Interface mutations in an antibody Fv against a putative restriction endonuclease domain

The target is a putative restriction endonuclease domain-containing protein from Terriglobia.

Target sequence: MPTAVIELPAKLDPTRKRWTRSEYDQLYSSARLDGQRLELIEGELIDKMGKNRPHGNSLRLLHQWLVGVFGWTVVSHEEPIDVAPEDNPTNEPEPDLSVTKRDLSSFRENPRPEDLRLVVEVADSSLGLDLTTKAALYARAGIVEYWVLDVAGRRLIVHRDPQAGRYRSVVAYGEHESVAPLGAPKSFLRVGDVFV

Starting Fv, numbered sequentially along each chain: VH: EVQLVQSGAEVKKPGESLKISCKGSGYSFTKAYVGWVRQMPGKGLEWMGMIIVAFSFTYYSEKFKVQVTISADKSISTAYLQWSSLKASDTAMYYCARNPRRMPGLLVYWGQGTLVTVSS VL: DIVMTQTPLSLSVTPGQPASISCRSSQSMERKFGPVSVHWYLQKPGQSPQLLIYETSERASGVPDRFSGSGSGTDFTLKISRVEAEDVGVYYCMQVSPNTLTFGQGTKVEIK

The two are predicted to dock like this:
């Protein structure tokens, strides 16, 4: 029985539509997407649906820890934020968690980068996006601290010191190590505690 | 539009268990923070705690954290307030209330209340 | 726990006259950034509470402009510029802090 190998064309895809924030907000508003897990990153709609049980468990445990440190009035989950003014027209990220400098009830619009103490992405299938595109996006915005919780790798990747569109400090902590956020330097998270 | 519908009035004896419910309608219930507020007869409002529905994670006021359990079932958009052993002092009106998105401390949408009467 | 103390606890007002309700917190509610999270609710007779004022001074949707809020530090005030019959009920201040919410005792407003 011969097995055929199908070669793909050298050029597969047409140019994909790049969404503006204005177009995305109109779609969201009119389509009643409140239950959807979407975000706009560099003109593309990113589907955050299909998260598995380990991702959900780690998100919950990290949320609980952050609330224990900062209080629940400043810890948000899956809500949009602003980024740099030049990036806002084509980006509206919804980080898995964020910590604000003032009570969430005080915001009429998306929190701005200067309103944020910490942005967190809990990564499984999205690890590449979180460590490349989103890291650059948040660094350009000047978000002072960015955490990527690598669920499969059982580690926490801490980004600090945003300059020239990138974080100058990027440190991975394994599950037997501890780290404190800049906004609460005496409150140490043991990284293994956010994994089941 | 967000609506909160609570279970009906309850008459119980001391020592009995009870679970009352608060059913929300609206597409974003799973992102809701649902709070519970007690009002004893002739008295003011007391915040008991809240649940983040998406995580089934609860915050209690210090006064209530060992007295009640707050829970939710996001598959049916319902939050619960639960006692393992009622006391006569638990006689009160109980409200659930929900925040709008991004405003966890702001109780905007209120249920109609559930009257719980605990007497011998 | 932060205590919110309302004064007066009861207020009898001639229709068309102003009313003023004070709320004092046991701790400063000041934030380094952003507005103070003190809110006001009205519970009309036989009804669930409803939001009137949030963030000290912002009127909720549908609330008439005869209601206004102000304050800072530990002292917060709700004013009704001209009390109407529909304004009867119990008014509560509520604080929101990083770890808790606390209602004041309530101020009963009656028409007289």
């Amino acid at each position: 029985m011969p097995t055929a190998v199908i070669e793909l064309p050298a050029k597969l895809d047409p140019t994909r539509k790049r969404w503006t924030r204005s177009e995305y907000d109109q779609l969201y508003s009119s389509a009643r997407l409140d239950g959807q897990r979407l975000e706009l990153i560099e003109g593309e709609l990113i589907d955050k649906m299909g998260k598995n049980r380990p991702h959900g468990n780690s998100l919950r445990l990290l949320h609980q820890w952050l609330v224990g440190v900062f209080g629940w009035t400043v810890v948000s989950h899956e809500e949009p934020i602003d980024v740099a003014p030049e990036d806002n027209p084509t980006n509206e990220p919804e980080p898995d968690l964020s910590v604000t400098k003032r009570d969430l009830s005080s915001f009429r619009e998306n929190p701005r980068p200067e309103d944020l103490r910490l942005v967190v992405e809990v990564a499984d299938s999205s690890l590449g996006l979180d460590l490349t595109t989103k890291a650059a996006l948040y660094a350009r915005a000047g978000i002072v601290e960015y955490w990527v919780l690598d669920v499969a790798g059982r580690r926490l990747i801490v980004h600090r010191d945003p300059q020239a569109g990138r974080y100058r400090s990027v440190v991975a902590y394994g599950e037997h190590e501890s780290v404190a956020p800049l906004g609460a330097p005496k409150s140490f998270l043991r990284v293994g505690d956010v994994f089941v | 539009e967000v609506q909160l519908v609570q279970s009906g009035a309850e008459v119980k004896k001391p020592g009995e268990s009870l679970k009352i419910s608060c059913k929300g309608s609206g597409y974003s219930f799973t992102k809701a923070y649902v709070g519970w507020v007690r009002q004893m007869p002739g008295k003011g409002l007391e915040w008991m705690g809240m649940i983040i529905v998406a995580f089934s994670f609860t915050y209690y006021s210090e006064k209530f954290k060992v007295q009640v359990t707050i829970s939710a079932d996001k598959s049916i958009s319902t939050a619960y307030l639960q006692w393992s052993s009622l006391k006569a002092s638990d006689t009160a009106m109980y409200y659930c209330a929900r925040n709008p998105r991004r405003m966890p401390g702001l109780l905007v949408y209120w249920g109609q209340g559930t009257l719980v009467t605990v007497s011998s | 726990d932060i205590v919110m103390t309302q004064t007066p606890l009861s207020l009898s007002v001639t229709p068309g006259q102003p009313a003023s309700i004070s709320c004092r917190s046991s701790q400063s509610m000041e934030r380094k950034f952003g507005p103070v999270s003190v809110h006001w609710y009205l519970q009309k007779p036989g009804q669930s509470p409803q939001l009137l004022i949030y963030e000290t001074s912002e009127r909720a949707s549908g609330v008439p402009d005869r209601f206004s809020g102000s304050g800072s530090g530990t002292d917060f005030t709700l004013k009704i510029s001209r009390v109407e019959a529909e304004d009867v009920g119990v008014y509560y201040c509520m604080q929101v802090s990083p770890n808790t919410l606390t209602f004041g005792q309530g101020t009963k407003v009656e028409i007289k």

All structures here are modeled, and every effect on binding is a prediction rather than a measurement.

With the first mutation, heavy F55T, predicted binding goes up sharply. In CDR-H2, heavy F55 lies against target L59, R60, H63 and H77, whereas threonine packs only against L59. Meanwhile, the heavy K31 backbone gains a hydrogen bond to target H77 and heavy F57 settles against target H63 and V67, although heavy S28 and Y59 lose contacts. A large nonpolar ring may be ill suited to this partly polar patch. The mutant becomes the working design.

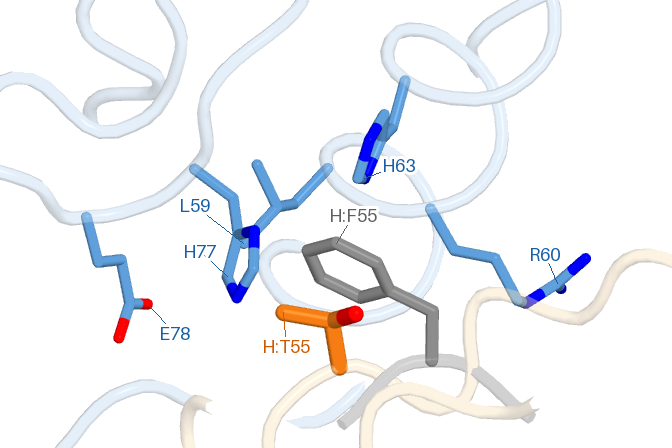
Heavy F55T, with the old side chain in gray, the new one in orange, and target L59, R60, H63, H77 and E78 in blue. Here and below, any dashes link polar atoms that lie close in one sampled model; the text follows the consensus of the predictions, so the two can differ.

Modeled binding by the light N99F mutant surpasses that of the working design. The asparagine in CDR-L3 only grazes target W72, while phenylalanine lies across target G68, V69, F70 and G71, where a helix ends. Glycines leave the backbone accessible to a flat ring, and this packing probably outweighs the loss of a hydrogen bond from the light S97 backbone to target W72. The mutation is carried forward.

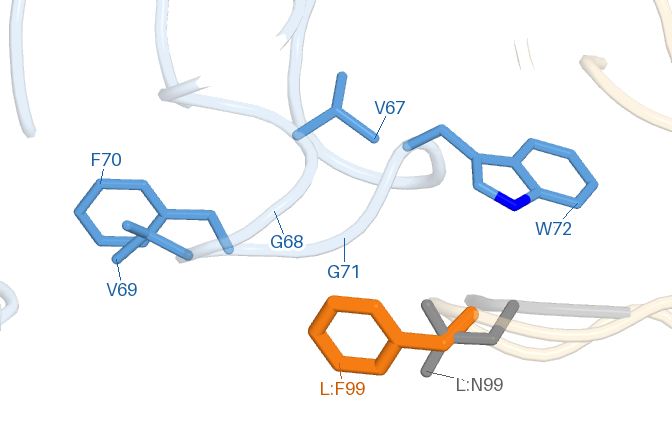
Light N99F beside target V67 through W72.

With heavy Y33F installed, the Fv is expected to prove an equivalent binder. The tyrosine in CDR-H1 rests on target H77, and the phenylalanine rests on target W72 instead. One ring contact seems to substitute for another, with the hydroxyl contributing little. The working design keeps its tyrosine.

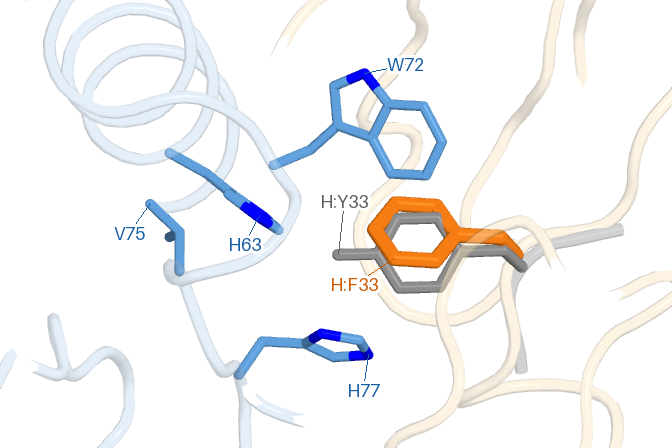
Heavy Y33F with target H63, W72, V75 and H77.

With light P98L in place, the modeled Fv appears to underperform the working design by a wide margin. The backbone of light P98 hydrogen-bonds to target W72, including to its main chain. The mutant cannot be placed reliably on the target, so its contacts are unknown. Proline's restricted geometry may hold CDR-L3 in the shape those bonds require, and it is retained.

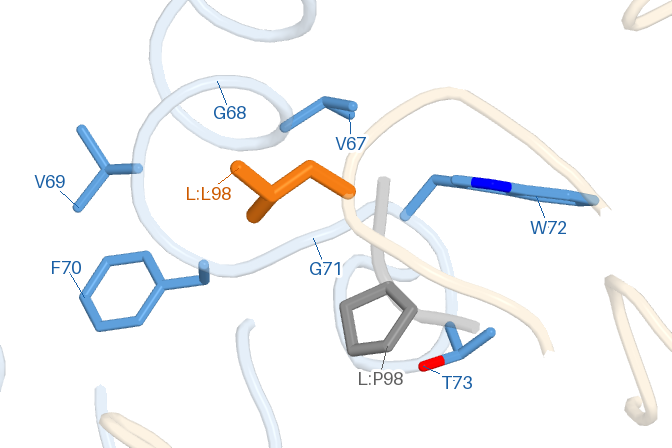
Light P98L near target V67 through T73.

Against the working design, heavy K31S is predicted to leave binding essentially unchanged. Serine keeps the backbone hydrogen bond to target H77 but gives up lysine's packing and hydrogen bonding with target E78. Heavy R102 also trades a hydrogen bond to target N110 for a salt bridge with target E79. The lysine side chain thus seems dispensable, but the mutation is not adopted.

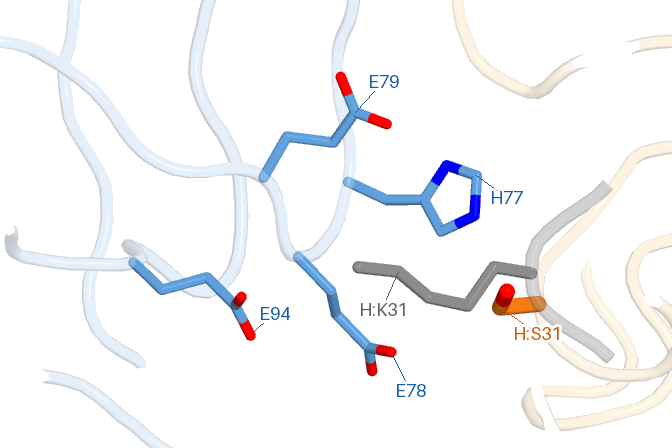
Heavy K31S with target H77, E78, E79 and E94.

With light F33T, computed binding stays about where it is. Both residues in CDR-L1 pack against target R102 and form a main-chain hydrogen bond with target D103. Threonine also touches target V74 and K101 and makes a further bond to D103. The contacts do not explain why these additions bring no gain, and light F33 stays.

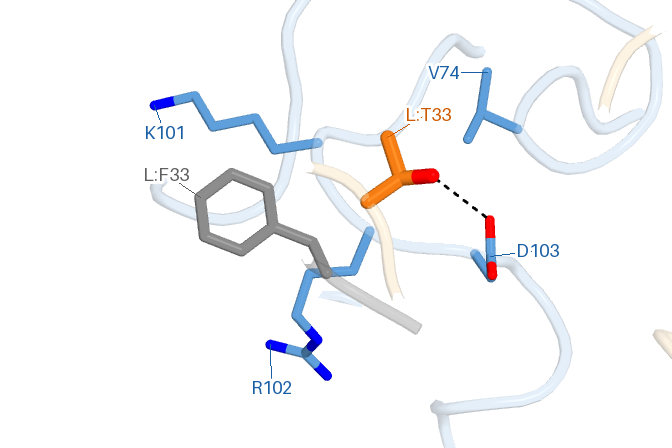
Light F33T with target V74, K101, R102 and D103.

Predicted binding by the heavy T55I mutant trails far behind that of the working design. There, threonine only brushes target L59, R60, H63, H77 and E78. Isoleucine presses against R60 and H63, but heavy K31 and I52 lose contacts with target H77, and heavy F57 leaves target H63. New contacts from heavy A54 and R102 evidently do not compensate. Since phenylalanine also fares poorly here, the site seems to disfavor purely hydrophobic side chains. The mutation is discarded.

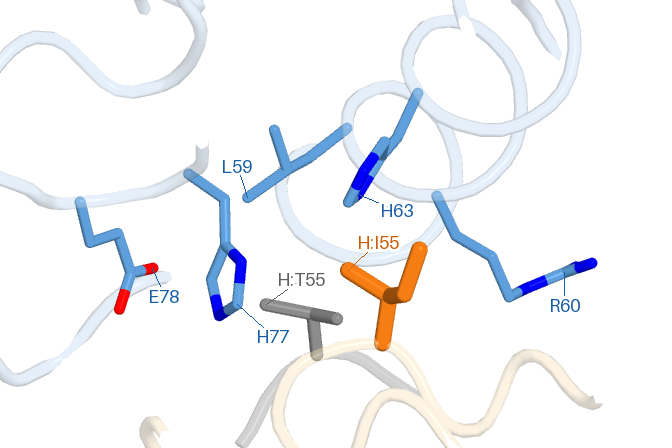
Heavy T55I among target L59, R60, H63, H77 and E78.

With heavy T55H installed, the Fv is expected to prove a superior binder. Where threonine makes only glancing contact, histidine packs against target L59, R60 and H77 and hydrogen-bonds to target H63. Light P35 also gains contact with target S105. Histidine recovers much of the original phenylalanine's packing while offering a polar partner, which suggests that polarity matters more here than small size. This mutant, which retains light N99F, becomes the working design.

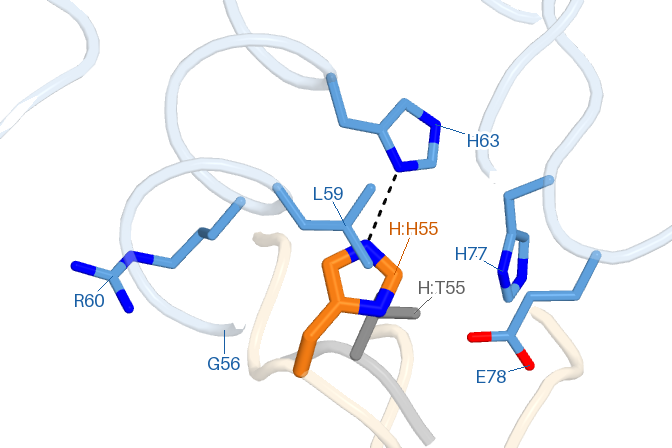
Heavy T55H among target G56, L59, R60, H63, H77 and E78.

With heavy F57L in place, the Fv appears in the model to underperform the working design. Phenylalanine spans H63, Q64 and V67 on the target helix, whereas leucine fails to reach V67. Backbone hydrogen bonds from heavy T58 to target Q64 and from light F33 to target D103 also disappear, although heavy S28 and Y33 gain contacts. The broader ring probably covers this helical face better, and it is kept.

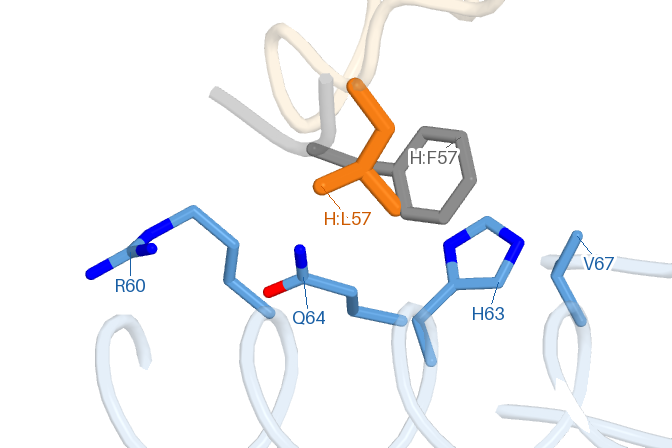
Heavy F57L beside target R60, H63, Q64 and V67.

Relative to the working design, heavy L106I is predicted to make the Fv a much poorer binder. Neither residue at this CDR-H3 position touches the target consistently, yet the Fv shifts. Heavy H55 loses its packing against target R60 and its bond to H63, and heavy F57 exchanges target V67 for R60. Direct contacts cannot explain this, although branching nearer the backbone may disturb the loop's support. The leucine stays.

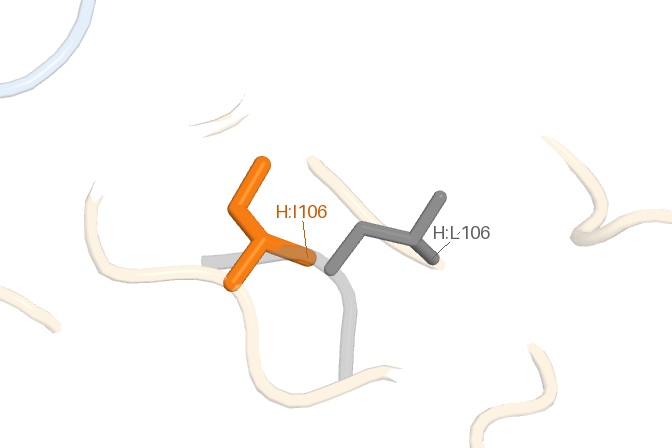
Heavy L106I, with no target residue close enough to be drawn.

With light P35T, predicted binding goes down steeply. Proline in CDR-L1 sits against target S105 and S106, while threonine meets target R102 and bonds through its backbone to D103. The Fv again shifts, separating heavy H55 from target H77 and heavy F57 from target H63 and V67. The proline may stiffen a loop that helps orient the whole Fv, and it remains in the working design.

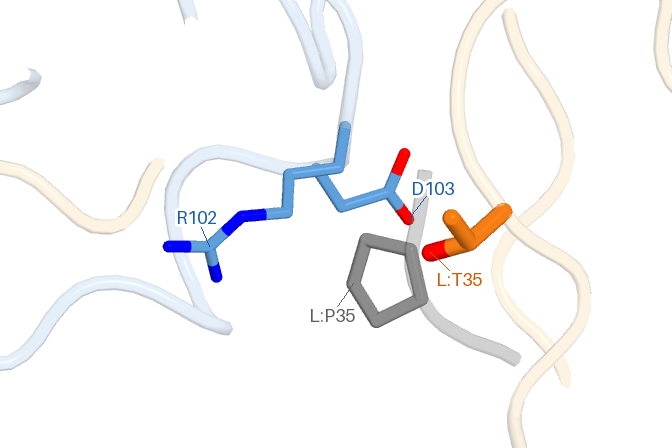
Light P35T with target R102 and D103, the previous Fv superimposed on the new pose.

Computed binding by the light F99N mutant falls short of that of the working design. This reversion removes the packing along target G68 through G71, and asparagine finds no lasting contact. The light S97 backbone regains its bond to target W72, apparently without making up the loss. Phenylalanine is thus favored with either threonine or histidine at heavy position 55, and it is kept.

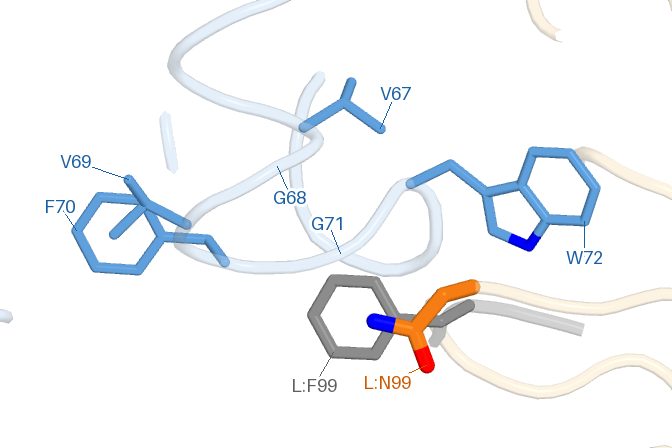
Light F99N beside target V67 through W72.

With heavy I52Y installed, the Fv is expected to prove an inferior binder. Isoleucine scarcely reaches target H63 and H77, whereas tyrosine packs against H77. Heavy H55, however, gives up its contact with target R60 and its bond to H63 to engage target E78, and heavy K31 loses its bond to the E78 backbone. The larger side chain probably crowds the histidine out of its preferred position. The mutation is set aside.

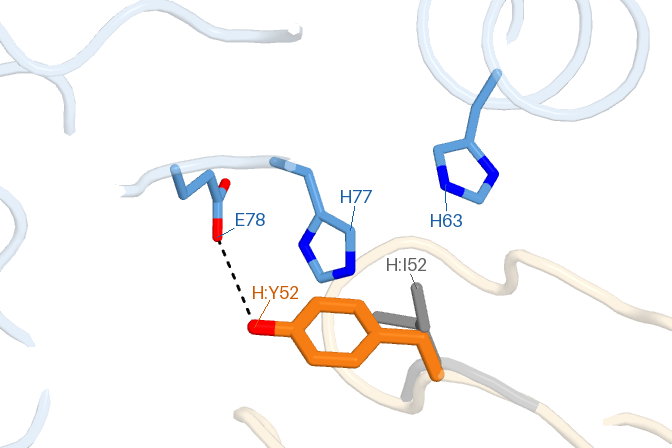
Heavy I52Y with target H63, H77 and E78.

With heavy Y27R in place, the modeled Fv appears to match the working design. Tyrosine in CDR-H1 packs against target G35 and R37 and hydrogen-bonds to E78. Arginine forms salt bridges with target E78 and E94, bonds to target Y28, and lies against target D34 and R37. Repulsion from the similarly charged R37 may cancel the benefit of the salt bridges. The mutation is not carried forward.

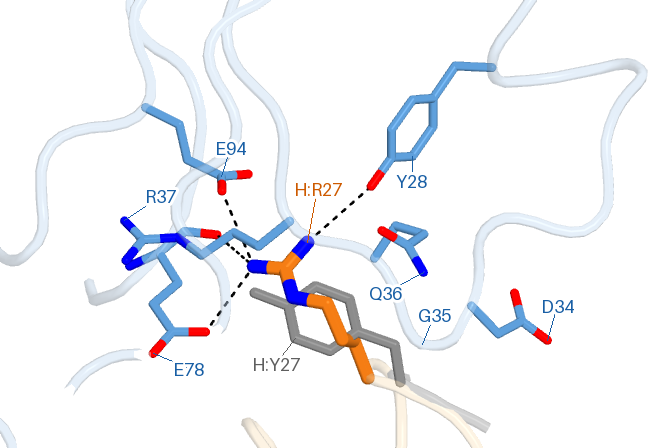
Heavy Y27R with target Y28, D34 through R37, E78 and E94.

The best design overall differs from the start by heavy F55H + light N99F. It is predicted to bind far better than the starting Fv, and its interface is modeled with confidence.

Final sequence: VH: EVQLVQSGAEVKKPGESLKISCKGSGYSFTKAYVGWVRQMPGKGLEWMGMIIVAHSFTYYSEKFKVQVTISADKSISTAYLQWSSLKASDTAMYYCARNPRRMPGLLVYWGQGTLVTVSS VL: DIVMTQTPLSLSVTPGQPASISCRSSQSMERKFGPVSVHWYLQKPGQSPQLLIYETSERASGVPDRFSGSGSGTDFTLKISRVEAEDVGVYYCMQVSPFTLTFGQGTKVEIK

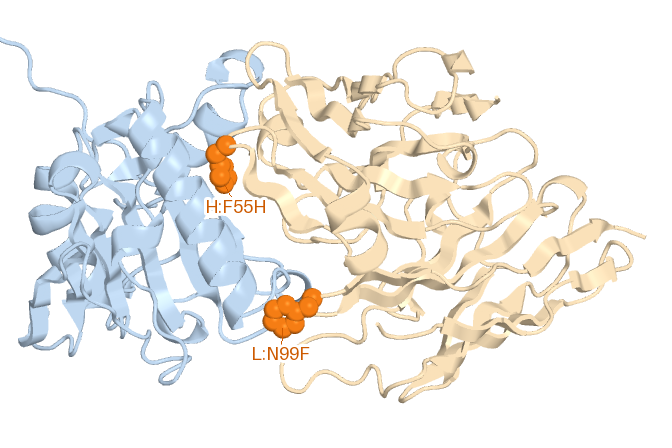
The final complex, with the target in pale blue, the Fv in pale orange, and the side chains that differ from the start as orange spheres.

The predictions favor a binder that covers the target helix from L59 to F70 with rings of suitable chemistry. Heavy position 55 does best with histidine, which both packs and hydrogen-bonds to target H63, followed by threonine, with phenylalanine and isoleucine far behind. Phenylalanine is preferred at heavy position 57, over target H63, Q64 and V67, and at light position 99, across the end of the helix. Light P98 and P35 appear to shape the loops that meet target W72 and target S105 and S106, respectively. Hydrophobic packing around target W72 and salt bridges from heavy R101 to target E79 and from light R31 to target D103 also feature in the final model, although their contributions are untested.

Heavy positions 27, 31 and 33 and light position 33 tolerate the substitutions tried, and added contacts there do not by themselves improve predicted binding. The predictions argue against a purely hydrophobic residue at heavy position 55, a bulky ring at heavy position 52, and the loss of either light P35 or light P98. They also favor leaving heavy L106 alone, since even its isomer alters how the Fv sits on the target.